Researcher: The target is an Acinetobacter DUF1398 family protein: MTTVTSKQISTIQQVFEQSNSGKIHFGEVIHQLVSIDVESYTVDYRRGETTYYFANGSSIRHVFETDGALIAADFDAKLIQEAILAAQSGQVMYPLFKALTFQAGCIGYHVWISGKNVQYFGRLGESHTEKFPA
The starting minibinder has 89 residues: GLTDAELLAELEAHLAAVQRQHAELRRMAREEGERMYRAIKREARDDGLTEEQTKEKFDLYRRIMKALRIIFRAYRRKIKELKEAIAAV
Where do they meet?

Modeller: Two binder helices cover the target's hydrophobic L79, P95, L96 and L100, its polar E82 and Q103, and its loops around G68 and Q91. All structures and binding effects here are computed rather than measured, and may be mistaken.

Researcher: Does M36G with I64E reduce binding to the target?

Modeller: Yes, predicted binding falls sharply. Binder M36 lay against target Q91, and I64 against target E82 and L100; the mutant has no reliable placement. Glycine may loosen the first helix, and glutamate may repel E82, but their effects can't be separated.

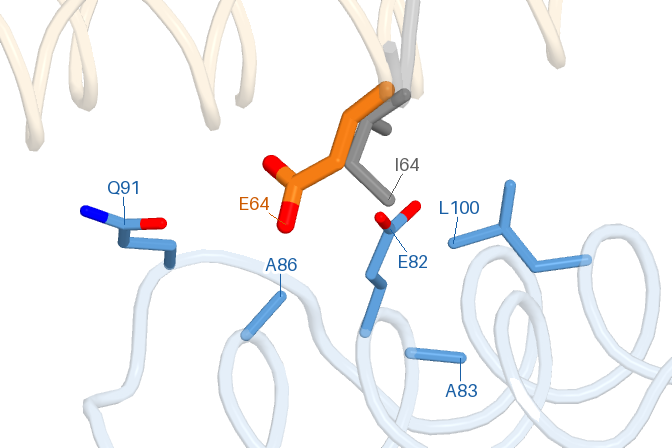
I64E near target E82 and L100, with the old side chain gray, the new one orange and target residues blue. These views use one predicted model apiece and draw its polar contacts as dashes; some don't hold up in repeat predictions, and the text doesn't count them.

Researcher: Does Y75K disrupt association with the target?

Modeller: Yes, modelled association is severely disrupted. The tyrosine, on the binder's second helix, hydrogen-bonded to the backbone of target G68. With lysine, no dependable pose emerges, perhaps because a flexible, charged chain can't stand in for the ring.

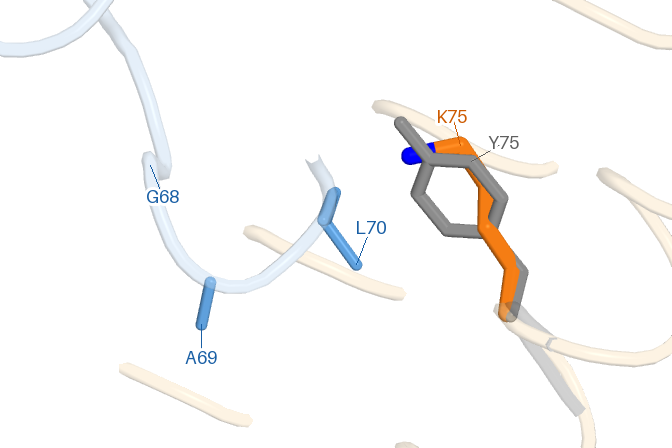
Y75K beside target G68, A69 and L70.

Researcher: Is the interaction likely to be reinforced by L68A?

Modeller: No, it is predicted to be undermined. Leucine rested on target L96 and L100, which alanine hardly reaches. Binder H14 gains a hydrogen bond to target D67, apparently too little to repay the lost hydrophobic contact.

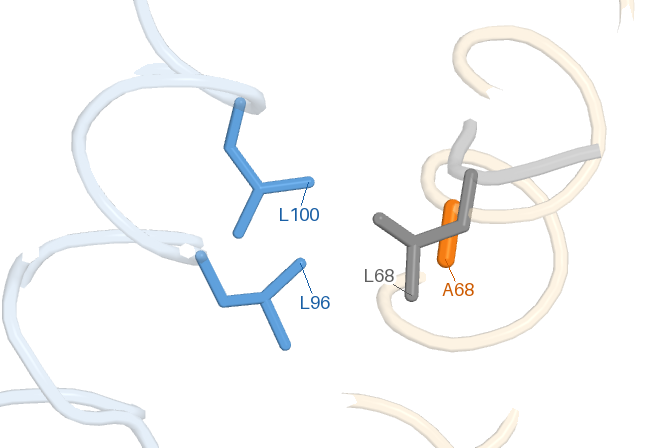
L68A opposite target L96 and L100.

Researcher: Is the A39L mutant a stronger binder than the starting design?

Modeller: Yes, it is predicted to be stronger. Alanine made no lasting contact, whereas leucine reaches from the first helix to target Q91, and binder R35 gains a hydrogen bond to target G90's backbone. The longer side chain probably extends the interface. A39L is carried forward.

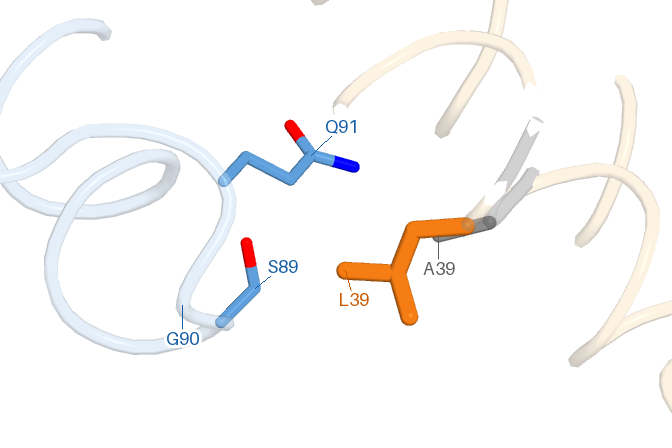
A39L beside target S89, G90 and Q91.

Researcher: Does adding L68A and F72K reduce binding?

Modeller: Yes, it reduces predicted binding. Binder position 68 again pulls away from target L96, and first-helix contacts with target D67 and G68 vanish. Neither phenylalanine nor lysine at 72 touches the target consistently.

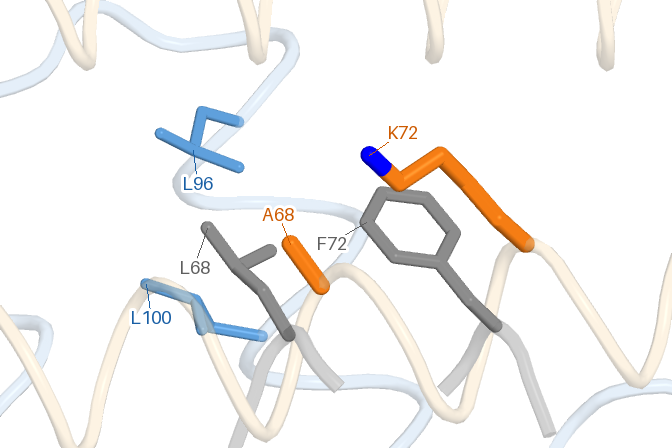
L68A and F72K, with target L96 and L100.

Researcher: Does I64V disrupt association?

Modeller: No, modelled association is about the same. Isoleucine met target E82 and L100, while valine only grazes target A86, V92 and L100. Binder Y75 gains a hydrogen bond to target L70's backbone. A smaller hydrophobic residue seems tolerable, but I64 stays.

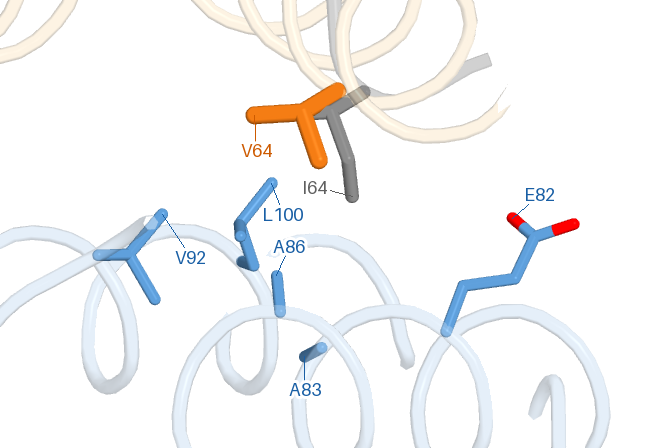
I64V among target E82, A86, V92 and L100.

Researcher: Are A17R and R63E likely to reinforce the interaction?

Modeller: No, the prediction leaves it as is. Binder position 17 shifts from target D67 to E65. R63E trades a salt bridge with target E82 for neighbouring negative charges, but removes a positive charge near target K78. The binder's own K78 gains a salt bridge with target D67. These effects may cancel, and neither replacement is kept.

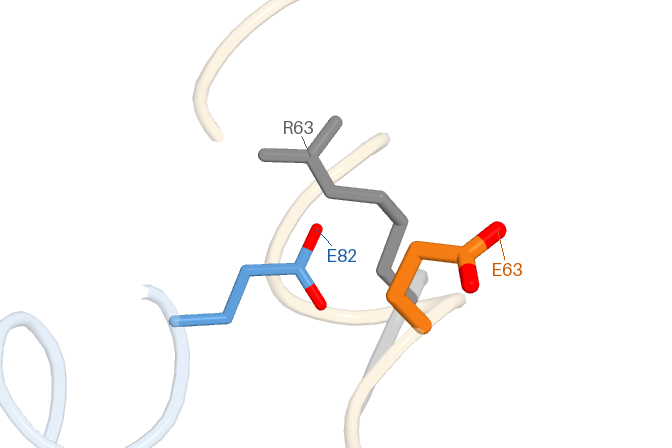
R63E beside target E82.

Researcher: Is the mutant with I64Q and A67I stronger than the best design so far?

Modeller: No, it is predicted to be far weaker, with no trustworthy bound arrangement. Binder I64 contacted target E82 and L100, and A67 sat against target L79. Glutamine may be too polar, or isoleucine too bulky, or both.

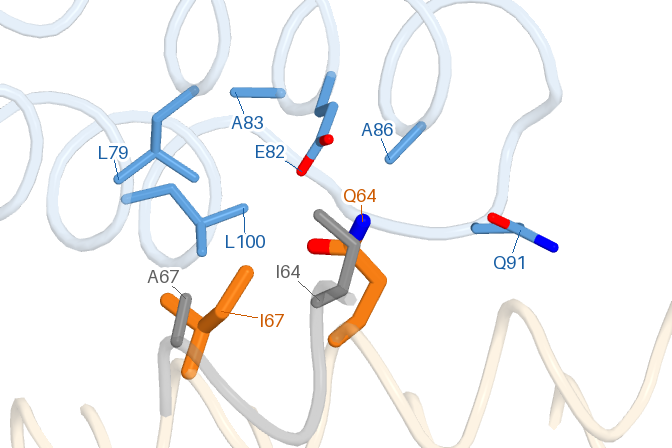
I64Q and A67I near target L79, E82 and L100.

Researcher: Does L68A alone reduce binding once A39L is present?

Modeller: Yes, predicted binding drops greatly. Alanine only brushes target L96 and L100, and binder A17, V18 and Q21 lose their hold on target D67 and G68. The contacts don't explain why the loss is milder alongside F72K.

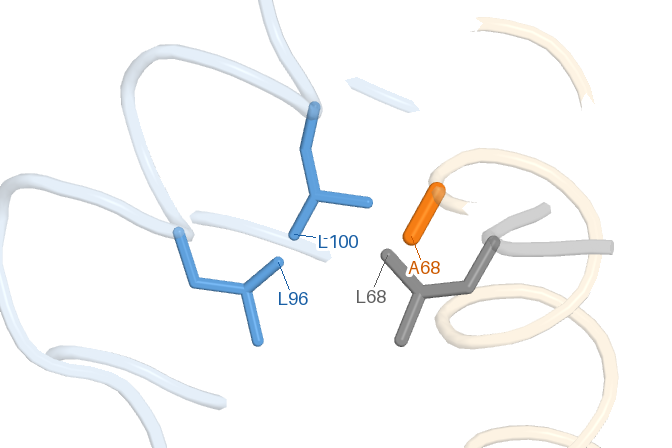
L68A facing target L96 and L100.

Researcher: Does I71A disrupt association?

Modeller: No, modelled association is strongly promoted. Isoleucine touched target L100 and Q103; alanine keeps only Q103. Binder Q21 and Y75 gain hydrogen bonds to the target backbone at D67 and L70, respectively, although binder L25 leaves target A99 and I64 leaves target E82. Less bulk may let the helices settle better against the loop. I71A joins A39L.

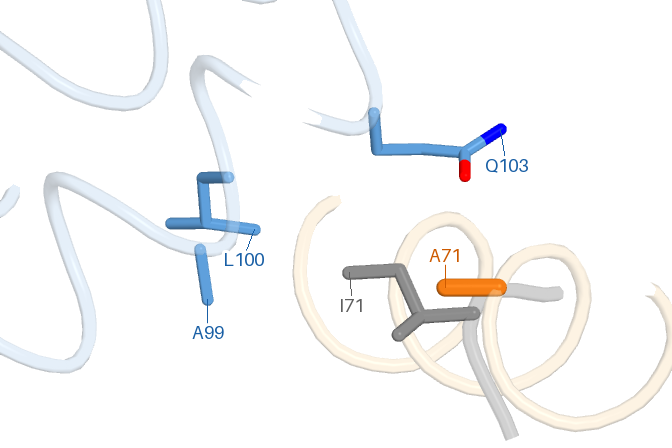
I71A near target A99, L100 and Q103.

Researcher: Is V18H likely to reinforce the interaction?

Modeller: No, it is expected to stay much the same. Histidine keeps valine's contact with target G68, hydrogen-bonds to that backbone and reaches target L70. These additions bring no evident benefit, so V18 remains.

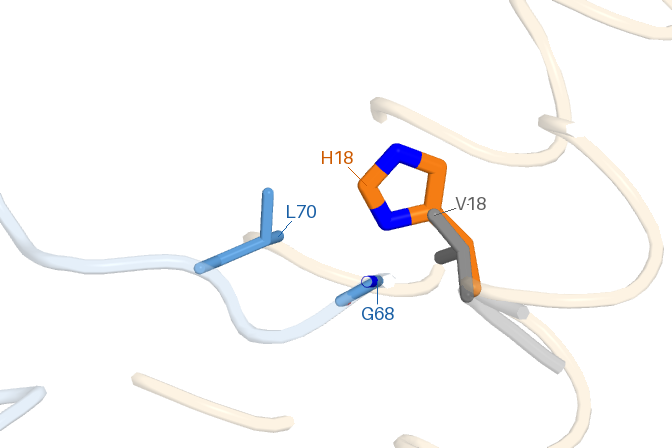
V18H beside target G68 and L70.

Researcher: Is the mutant with M28I and E32Q stronger than the best design so far?

Modeller: Yes, it is computed to be stronger. Binder position 28 keeps target P95 and adds L96. Binder E32 touched only L96 in the best design so far; glutamine also lies against target M93 and bonds to its backbone, as E32 did at the start. Binder R35 reaches M93 too. A neutral amide may suit this hydrophobic patch, but neither replacement can take sole credit. Both are kept.

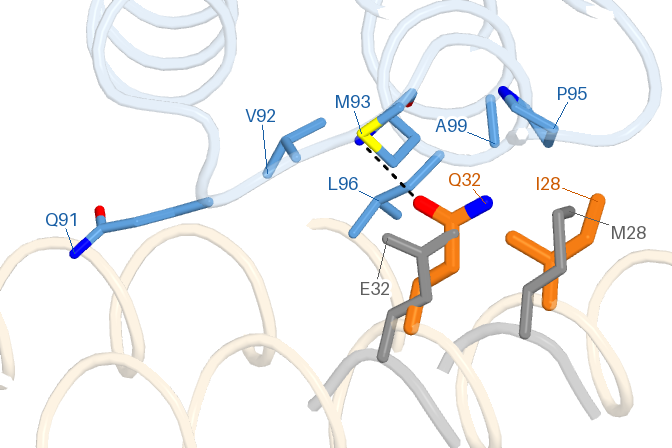
M28I and E32Q near target M93, P95 and L96.

Researcher: Does Y75L reduce binding?

Modeller: Yes, it lowers predicted binding. Leucine still touches target L70 but has no hydroxyl to bond with its backbone. Binder Q21 moves its hydrogen bond from target D67 to L70, and binder A17 and V18 lose the loop. Tyrosine seems to help position this end of the interface.

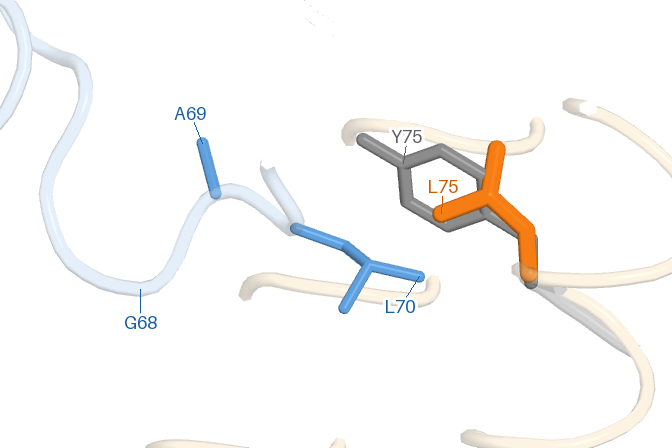
Y75L beside target G68, A69 and L70.

Researcher: Does V18S disrupt association?

Modeller: No, predicted association is essentially unaffected. Serine scarcely reaches target G68, where valine rested, while binder Y75 picks up target A69. The position appears permissive, and valine stays.

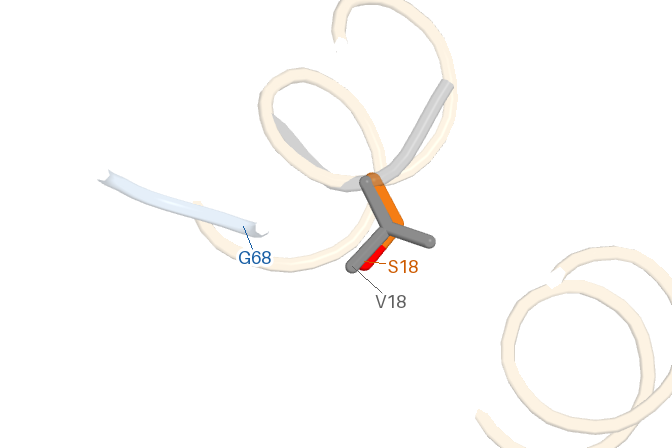
V18S next to target G68.

Researcher: Is the interaction likely to be reinforced by I70Q?

Modeller: No, it is predicted to stay level. Glutamine gives up most of isoleucine's contact with target Q103, suggesting that this contact matters little. I70 is retained.

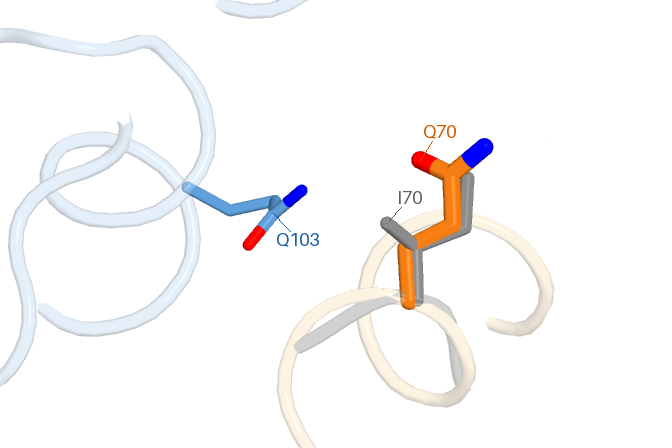
I70Q next to target Q103.

Researcher: Is the Q21S mutant stronger than the best design so far?

Modeller: No, it is modelled as equivalent. Glutamine hydrogen-bonded to the target backbone at D67, and serine bonds at G68 and A69 instead. Either polar side chain seems able to engage the loop. Q21 stays.

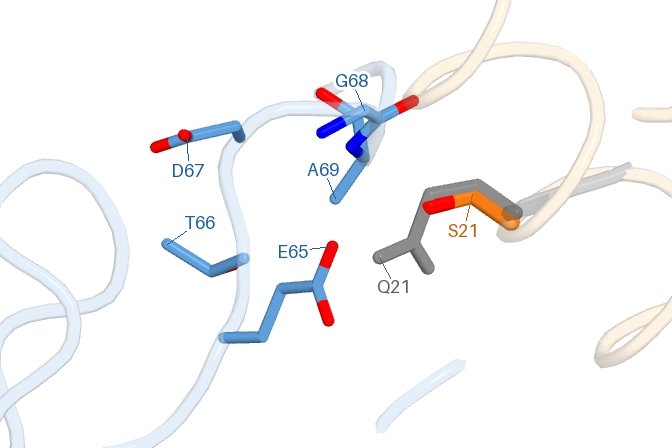
Q21S along the target loop from E65 to A69.

Researcher: Does Y75I with K78T reduce binding?

Modeller: Yes, the predicted reduction is large. Both positions still touch target L70, but the tyrosine's hydrogen bond is gone. Binder V18 and Q21 leave target G68, and Q21 again swaps target D67 for L70. This resembles Y75L, though the share due to K78T is unknown.

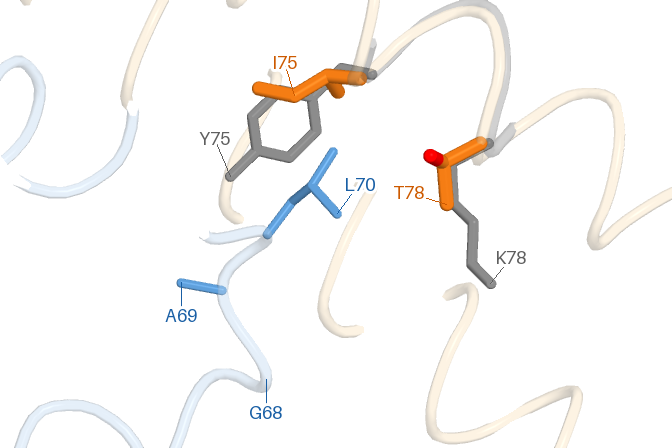
Y75I and K78T near target G68, A69 and L70.

Researcher: Which design comes out best overall?

Modeller: The one carrying M28I, E32Q, A39L and I71A, predicted to bind far better than the start: GLTDAELLAELEAHLAAVQRQHAELRRIAREQGERMYRLIKREARDDGLTEEQTKEKFDLYRRIMKALRIAFRAYRRKIKELKEAIAAV

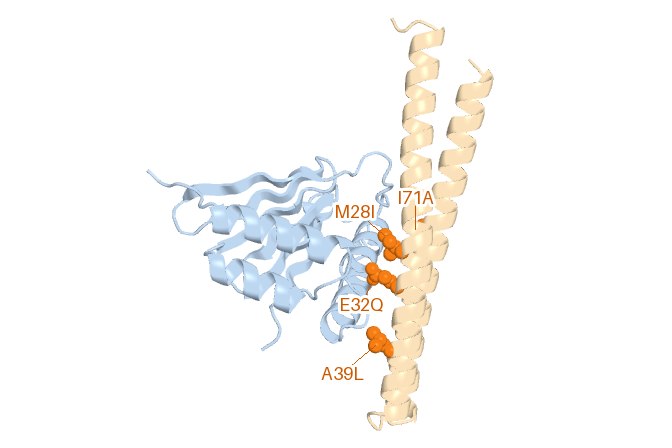
The final complex, with the target pale blue, the binder pale orange and side chains that differ from the start as orange spheres.

Researcher: What does this target want from a binder?

Modeller: The predictions favor a hydrophobic centre, with binder L68 on target L96 and L100, isoleucine or valine at 64, and a small alanine at 71 against target Q103. At one end they favor binder Y75 and a polar residue at 21, hydrogen-bonding to the target backbone between D67 and L70. At the other they favor binder I28 and Q32 together over target M93, P95 and L96, plus leucine at 39, although its contact with target Q91 doesn't persist in the final model.

Binder positions 18 and 70 tolerate the polar replacements tried. The predictions argue against shrinking L68 to alanine, placing isoleucine at 71, or exchanging Y75 for lysine or an aliphatic residue. Polar residues at 64 also look risky, though that evidence comes only from paired replacements.